# Designing a Nanobody Interface on the ATP-Binding Protein LivF

The target is LivF, the ATP-binding protein of a high-affinity branched-chain amino acid transporter; the chain modelled may be one domain of it. The binder is a nanobody. Both chains are numbered sequentially from their first residue, so binder numbers do not follow an antibody scheme.

Target sequence: MSTLLETHALTGGYGDFQALFGVDLKVDEGEIVALIGANGAGKSTLLKTVTGLLPAQKEQVTWRGEPIGGMAAERIVGLGLALVPEGRRLFPSLSVEENLLLGAQATRRRSRHTGMHAGAGAGAGAGAGAGAASTRQKPGKWNLASVFKLFPILEERRHQPSTSLSGGQQQMVAIGRALMSNPSLLMCDELSLGLAPIVVREIYAALPAIVEDGMSVLIVEQDVQLARRVSQRFYCLQEGHVSLSGASADASDADIANAYFGVAA

Starting binder sequence: QVQLQESGGGLVQAGGSLRLSCKASGIIFSSYFMTWYRQAPGKERELVALISTSSNTYTVDSVKGRFTISRDNVQNTVYLEMNNLKPEDTAVYYCNADNPIRGEDYWGQGTQVTVSS

This is the structural model for those sequences.
Amino acid sequence: MSTLLETHALTGGYGDFQALFGVDLKVDEGEIVALIGANGAGKSTLLKTVTGLLPAQKEQVTWRGEPIGGMAAERIVGLGLALVPEGRRLFPSLSVEENLLLGAQATRRRSRHTGMHAGAGAGAGAGAGAGAASTRQKPGKWNLASVFKLFPILEERRHQPSTSLSGGQQQMVAIGRALMSNPSLLMCDELSLGLAPIVVREIYAALPAIVEDGMSVLIVEQDVQLARRVSQRFYCLQEGHVSLSGASADASDADIANAYFGVAA
Amino acid sequence: QVQLQESGGGLVQAGGSLRLSCKASGIIFSSYFMTWYRQAPGKERELVALISTSSNTYTVDSVKGRFTISRDNVQNTVYLEMNNLKPEDTAVYYCNADNPIRGEDYWGQGTQVTVSS
Repeated sequence: MSTLLETHALTGGYGDFQALFGVDLKVDEGEIVALIGANGAGKSTLLKTVTGLLPAQKEQVTWRGEPIGGMAAERIVGLGLALVPEGRRLFPSLSVEENLLLGAQATRRRSRHTGMHAGAGAGAGAGAGAGAASTRQKPGKWNLASVFKLFPILEERRHQPSTSLSGGQQQMVAIGRALMSNPSLLMCDELSLGLAPIVVREIYAALPAIVEDGMSVLIVEQDVQLARRVSQRFYCLQEGHVSLSGASADASDADIANAYFGVAA
Repeated sequence: QVQLQESGGGLVQAGGSLRLSCKASGIIFSSYFMTWYRQAPGKERELVALISTSSNTYTVDSVKGRFTISRDNVQNTVYLEMNNLKPEDTAVYYCNADNPIRGEDYWGQGTQVTVSS
């Protein structure tokens, strides 16, 4: 099993405040990994540091074995990492379909600007339109049709503004938008927050289809039982350290409670 | 042959206004999302405002309430009305036309906007 994402004694924080104190974590190809812990344990800081929204040392984050620490967030998305953020962050005045289409747009533009069209880039406007067509990316598996197959309610609502959707439906749009970039790794920041349990189960029921495509998923959740049920491996963060990790099926409730809260349950 | 021609840039005092235009030719304009991007010296190109094929709009928080995007599908032109300009709005502004279904997009050459303090 090939390693896709790995952190190496990852440190991170906000200005003078340090929230990560040497975190080792890996995500292999084709697996679902859970990152659990209480609020303030460093889960969101880890996601932001890995995705380039917070600073990192170059060697502290590797992608397919290559250092990416400190790389700008715009470039990291072009490598095939996609974030489904807390709070969904949809474009409220745009329709469901329009929100989804923007996910595909961002990836294409970054590929053009990273030098995949070096002869056809900003300078090629002066010389040759032909270069722009010669480096097109192979179409990905995720498009409007496959997202609608995954979440049929979105097809029913495709022309409605995102503000008319329930919170669960908005979360499905956020996931679909991330999939439209055809990532290798989908990182999900607290998908369950503010949603009824039956809606959460419906959203998480989509993960097998996503992973069947060969995609890897990193889920960040506070709900330990939910995270374990859907993942193969987990990491528990406590105060910026990994307090426990292992196979999701093997951990006892008591061990996880101790790692999560720092005391025996 | 597809061409996007920006105009309306220039030098303006802080607090002033400009109206950028981008006229498109060689495309079925109504089938394209139209977007204004900007790039300040030493910075990455960033999205400023977008208008969909259905004229739904989005503007980034840093310019919300100050910038307004609109389109005229008869004249094949997208506009960016910029009010209460600040020195940090100084950048080259680029027009982009994107058909997300066909996976095609086109860029203009850019127009300089300079806001003096």

This site sets a mixed chemical problem. The target's Glu97 and Glu98 lie close to its greasy Leu94, Leu101 and Leu102, while Arg108, Arg109, Arg112 and Arg136 gather nearby. A binder has to deal with oily surface and with charges of both signs. The starting nanobody meets the site with its three variable loops, CDR1 to CDR3, and a few framework residues.

All structures and outcomes here are computed, not measured: they are predictions from a structural model, likely but unverified by experiment. Each step edits the best design so far, called the baseline.

## Step 1: Serine 52 to aspartate

The edit is serine 52 to aspartate, in CDR2. In the baseline, the binder's Ser52 hydrogen-bonds to the target's Glu98 and packs against it. Aspartate is somewhat larger and carries a negative charge.

The modelled interface deteriorates badly, and the baseline stays. The model finds no reliable placement for Asp52, so its contacts are unknown. The probable reason is repulsion between two negative charges, Asp52 and the target's Glu98.

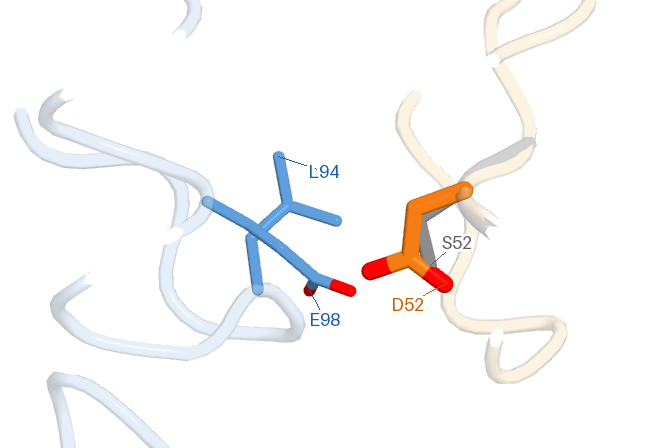
Serine 52 to aspartate, with the old side chain gray, the new one orange and the target's Leu94 and Glu98 blue; the variant is laid onto the earlier design's pose. Throughout, dashed lines are the polar contacts of just the one model drawn; only those that persist from model to model count as bonds in the text.

## Step 2: Phenylalanine 33 to tyrosine, aspartate 98 to arginine, proline 100 to serine

Three edits arrive together. In CDR1, phenylalanine 33 to tyrosine alters a ring that packs on the target's Glu98 and Leu102. In CDR3, aspartate 98 to arginine replaces a residue that hydrogen-bonds to Gln105 and forms a salt bridge with Arg108. Also in CDR3, proline 100 to serine changes a residue that packs on Leu101.

Together they are predicted to weaken binding greatly, so the baseline is kept. None of the new side chains can be placed with confidence. Arginine 98 would bring positive charge towards the target's Arg108, a likely problem, but the separate contributions cannot be untangled.

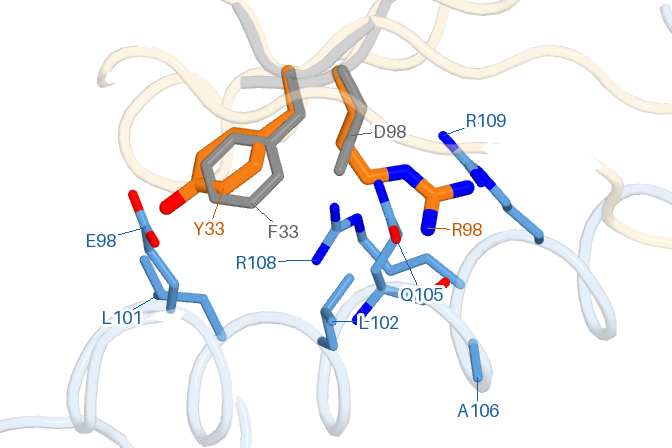
Phenylalanine 33 to tyrosine and aspartate 98 to arginine, laid onto the earlier design's pose, near the target's Glu98, Leu102, Gln105 and Arg108.

## Step 3: Aspartate 98 to threonine

Now position 98 changes alone: aspartate 98 to threonine. The baseline's Asp98 still has its hydrogen bond to the target's Gln105 and its salt bridge with Arg108. Threonine is polar but uncharged.

The modelled interface again suffers a large loss, and the edit is dropped. Where Thr98 settles is uncertain. Since threonine cannot form a salt bridge, the missing negative charge opposite Arg108 is a reasonable explanation.

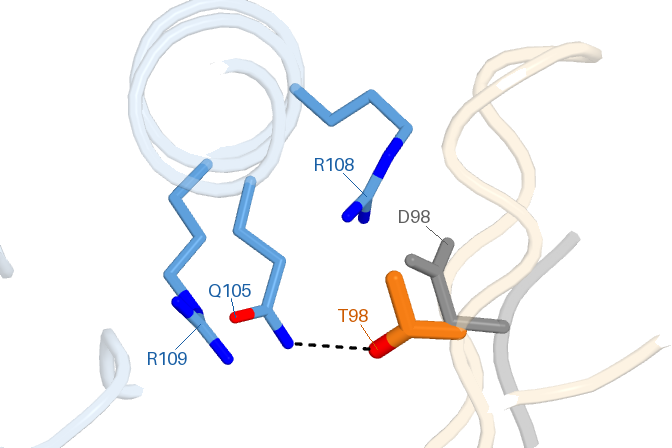
Aspartate 98 to threonine, with the target's Gln105, Arg108 and Arg109.

## Step 4: Aspartate 105 to glutamate

The edit is aspartate 105 to glutamate, near the end of CDR3. Asp105 forms a salt bridge with the target's Arg112. Glutamate keeps the negative charge on a longer side chain.

The modelled interface improves, and this design becomes the new baseline. Glu105 now forms its salt bridge with the target's Arg109 instead of Arg112. The extra length may suit the acid better here, though one salt bridge has simply replaced another.

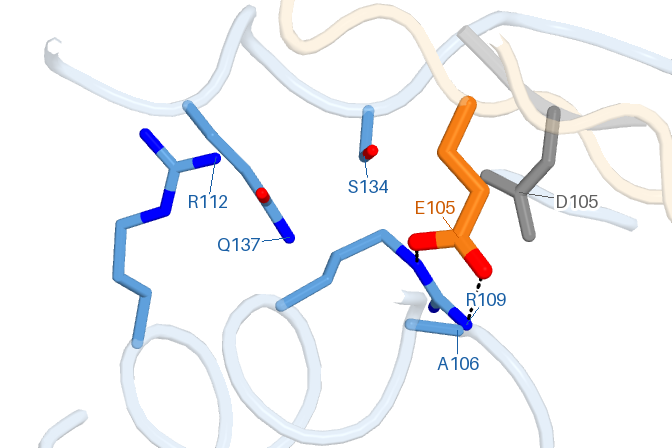
Aspartate 105 to glutamate, with the target's Arg109 and Arg112 among the residues drawn.

## Step 5: Phenylalanine 33 to arginine

Phenylalanine 33 to arginine returns to CDR1. The binder's Phe33 packs on the target's Glu98 and Leu102, so the edit trades an aromatic ring for a long, positively charged chain beside both an acid and a leucine.

The edit is predicted to weaken binding severely, and the baseline does not change. No dependable position emerges for Arg33, so a pairing with Glu98 can be neither confirmed nor excluded. The loss of a hydrophobic ring beside Leu102 is a probable cause.

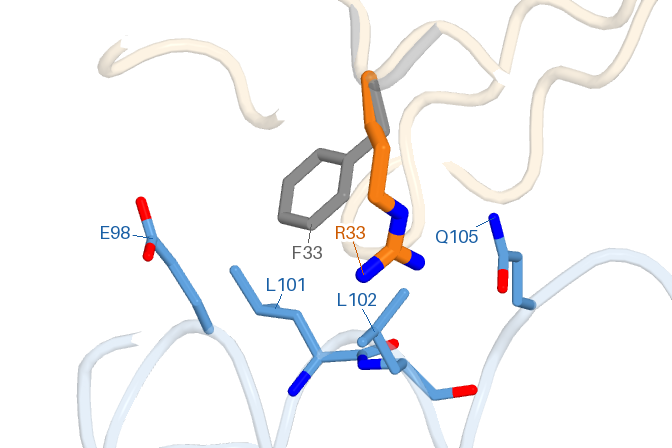
Phenylalanine 33 to arginine, laid onto the earlier design's pose, with the target's Glu98, Leu101, Leu102 and Gln105.

## Step 6: Glycine 103 to threonine

The edit is glycine 103 to threonine, in CDR3. Gly103, which has no side chain, makes only loose contact with the target's Thr135, Arg136 and Gln137.

The modelled interface deteriorates, and glycine is retained. Thr103 stays loosely placed by the same three residues and adds an equally faint contact with Arg108. These contacts do not explain the loss.

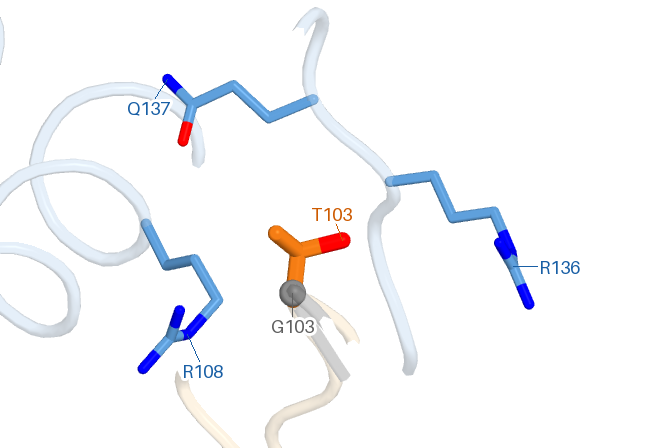
Glycine 103 to threonine, with the target's Arg108, Arg136 and Gln137.

## Step 7: Leucine 50 to isoleucine, serine 54 to aspartate, glutamate 105 to arginine

Two edits fall in CDR2 and one in CDR3. Leucine 50 to isoleucine reshapes a side chain that packs on the target's Leu94 and Leu102. Serine 54 to aspartate adds a negative charge where Ser54 lightly touches Glu98. Glutamate 105 to arginine reverses the charge that forms a salt bridge with Arg109.

The combination is predicted to weaken binding by a wide margin, leaving the baseline in place. The modelled positions of the new side chains are not trustworthy. Two edits bring like charges near each other, which may well contribute, but the trial cannot apportion the loss.

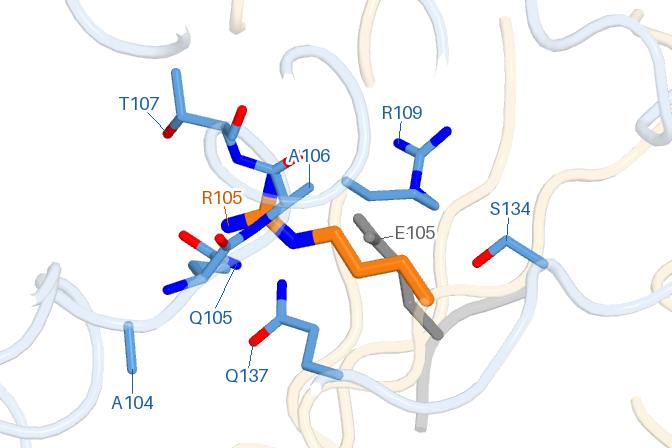
Glutamate 105 to arginine, laid onto the earlier design's pose, with the target's Arg109 and Gln105 among the residues drawn.

## Step 8: Serine 52 to threonine, aspartate 98 to serine, glycine 103 to asparagine

Serine 52 to threonine enlarges the residue that hydrogen-bonds to and packs against the target's Glu98. Aspartate 98 to serine removes a charge; in this baseline, Asp98 only grazes Gln105. Glycine 103 to asparagine adds a polar side chain beside Thr135, Arg136 and Gln137.

The modelled interface deteriorates, and the trio is set aside. The new contacts remain unresolved. Loss of the acid at position 98 is a possible factor, but no single edit can be held responsible.

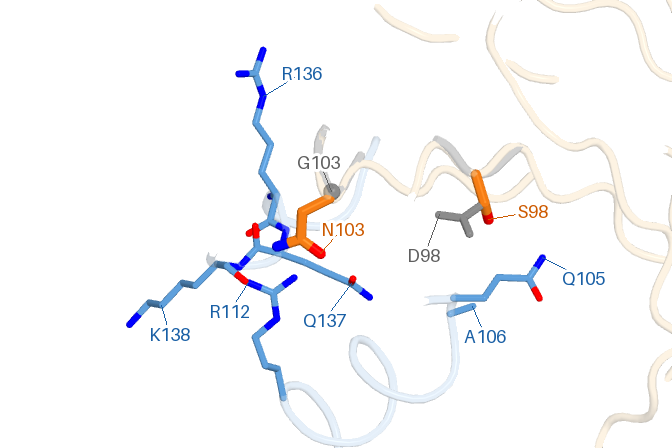
Glycine 103 to asparagine and aspartate 98 to serine, laid onto the earlier design's pose, with the target's Gln105, Arg136 and Gln137 among the residues drawn.

## Step 9: Tyrosine 58 to histidine, isoleucine 101 to arginine, glycine 103 to leucine

Tyrosine 58 to histidine, in CDR2, exchanges one aromatic ring for another where Tyr58 packs on the target's Phe91. In CDR3, isoleucine 101 to arginine replaces a residue that lightly touches Leu101, and glycine 103 to leucine adds a greasy side chain beside Thr135, Arg136 and Gln137.

Together the edits are predicted to strengthen binding, and they form the new baseline. His58 still packs on Phe91. Arg101 forms a salt bridge with the target's Glu97 and packs on Leu101, although it also sits near the like-charged Arg158. Leu103 lightly touches Ala104 and Arg108. Elsewhere, the hydrogen bond from the backbone of the binder's Thr57 to Ser93 disappears. The opposite charges of Arg101 and Glu97 offer a likely source of gain, but the edits were not tested apart.

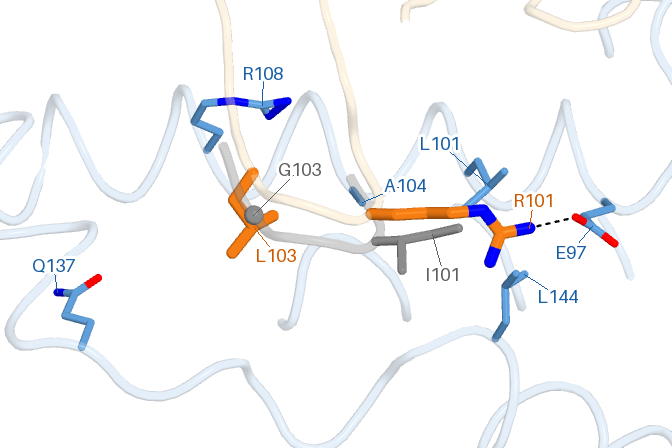
Glycine 103 to leucine and isoleucine 101 to arginine, with the target's Glu97, Leu101, Ala104 and Arg108 among the residues drawn.

## Step 10: Proline 100 to leucine

The edit is proline 100 to leucine, in CDR3. Pro100 packs on the target's Leu101. Leucine is also hydrophobic, but larger and more flexible.

The modelled interface improves, and the baseline moves forward with Leu100. The new side chain packs on Leu101, Leu102 and Gln105, while Asp98 loses its packing against Gln105. Broader hydrophobic cover over the two target leucines probably accounts for the gain.

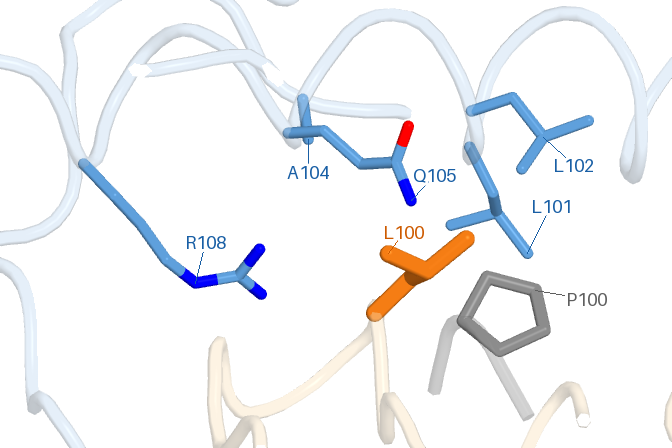
Proline 100 to leucine, with the target's Leu101, Leu102 and Gln105 among the residues drawn.

## Step 11: Serine 52 to glutamine, leucine 103 to phenylalanine, glutamate 105 to methionine

Serine 52 to glutamine lengthens the side chain that hydrogen-bonds to and packs on the target's Glu98. Leucine 103 to phenylalanine puts a ring where Leu103 now packs on Ala104, Arg108 and Gln137. Glutamate 105 to methionine removes the charge from a residue that packs on Arg108 and forms salt bridges with Arg108 and Arg112.

The modelled interface deteriorates sharply, so the baseline holds. The model gives no firm view of the replacements. Methionine cannot form those salt bridges, a plausible part of the loss, but the other two edits may matter as well.

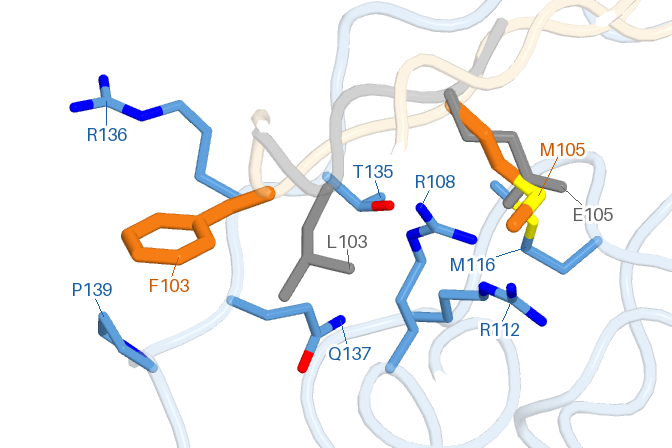
Leucine 103 to phenylalanine and glutamate 105 to methionine, laid onto the earlier design's pose, with the target's Arg108, Arg112 and Gln137 among the residues drawn.

## Step 12: Arginine 102 to glutamate

Arginine 102 to glutamate reverses a charge in CDR3. In the baseline, Arg102 has no steady contact with the target.

The predicted binding is essentially unchanged, and the baseline keeps Arg102. Glu102 does form a salt bridge with the target's Arg136, yet this brings no clear benefit. The contacts alone do not say what offsets it.

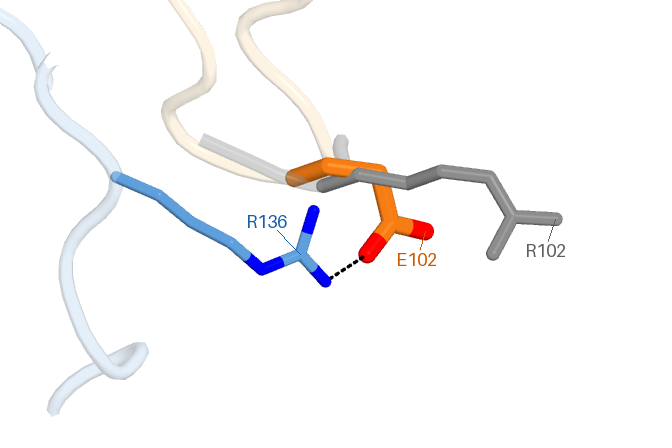
Arginine 102 to glutamate, with the target's Arg136.

## Step 13: Serine 52 to aspartate, leucine 103 to phenylalanine, glutamate 105 to lysine

Serine 52 to aspartate puts an acid where Ser52 hydrogen-bonds to and packs on the target's Glu98. Leucine 103 to phenylalanine alters the packing on Ala104, Arg108 and Gln137. Glutamate 105 to lysine reverses the charge that forms salt bridges with Arg108 and Arg112.

This set is predicted to weaken binding drastically, and the baseline is unchanged. The new side chains have no well-defined positions. Like charges at both 52 and 105 are a likely cause, though their shares remain unknown.

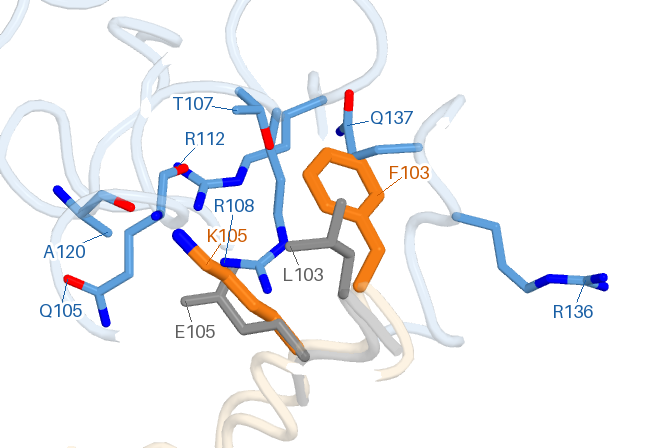
Leucine 103 to phenylalanine and glutamate 105 to lysine, laid onto the earlier design's pose, with the target's Arg108, Arg112 and Gln137 among the residues drawn.

## Step 14: Asparagine 56 to isoleucine

The edit is asparagine 56 to isoleucine, in CDR2. Asn56 packs on the target's Leu94 and hydrogen-bonds to Glu98; isoleucine is hydrophobic.

The modelled interface deteriorates heavily, and asparagine stays. Ile56 packs on Ser93 and Leu94, but the binder shifts. Phe33 gains packing on Leu94, while Ser52 loses its contacts with Glu98 and Leu100 loses Gln105. Isoleucine's side chain cannot hydrogen-bond to Glu98, which probably helps explain the loss.

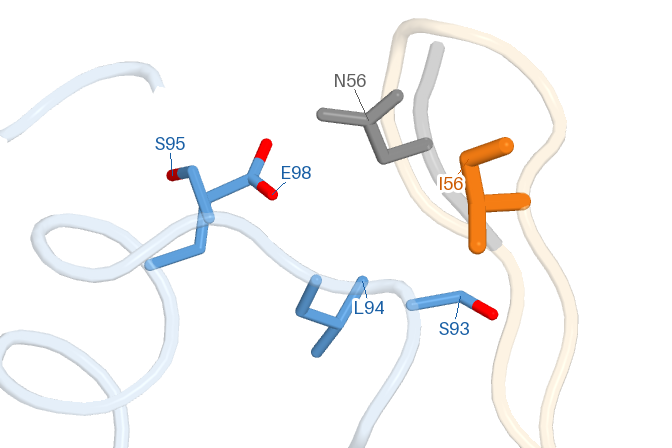
Asparagine 56 to isoleucine, with the target's Ser93, Leu94, Ser95 and Glu98.

## The final design

The best design overall is the one reached at step 10. It differs from the start by histidine 58, leucine 100, arginine 101, leucine 103 and glutamate 105, and is predicted to bind far better, with moderate confidence in its modelled interface.

Final binder sequence: QVQLQESGGGLVQAGGSLRLSCKASGIIFSSYFMTWYRQAPGKERELVALISTSSNTHTVDSVKGRFTISRDNVQNTVYLEMNNLKPEDTAVYYCNADNLRRLEEYWGQGTQVTVSS

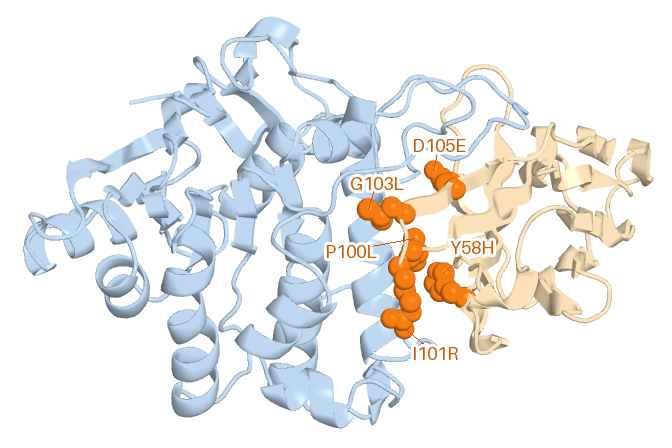
The whole final complex, with the target pale blue, the binder pale orange and the side chains that differ from the start shown as orange spheres.

## What this target wants from a binder

The predictions favor a hydrophobic core flanked by well-matched charges. Phe33, Leu50 and Leu100 cover the target's Leu94, Leu101 and Leu102. Arginine at 33 is strongly disfavored; tyrosine there and isoleucine at 50 appeared only in losing combinations, so their own effects are open.

Facing Glu98, the predictions favor small, polar Ser52 and hydrogen-bonding Asn56. An acid at 52 is best avoided, as is isoleucine at 56. Facing the arginines, they favor acids at 98 and 105, with glutamate preferred to aspartate at 105. Threonine is strongly disfavored at 98, and every design with a neutral or positive side chain at 105 is predicted to do badly, though always alongside other edits.

Arg101 opposite Glu97 and Leu103 near Ala104 and Arg108 look useful, but they arrived together with His58, so their individual value is unproven. At 103, threonine replacing glycine is disfavored by itself, while asparagine and phenylalanine appeared only in losing combinations. Finally, the salt bridge gained at position 102 without any predicted benefit is a caution: a new contact is not, by itself, a better interface.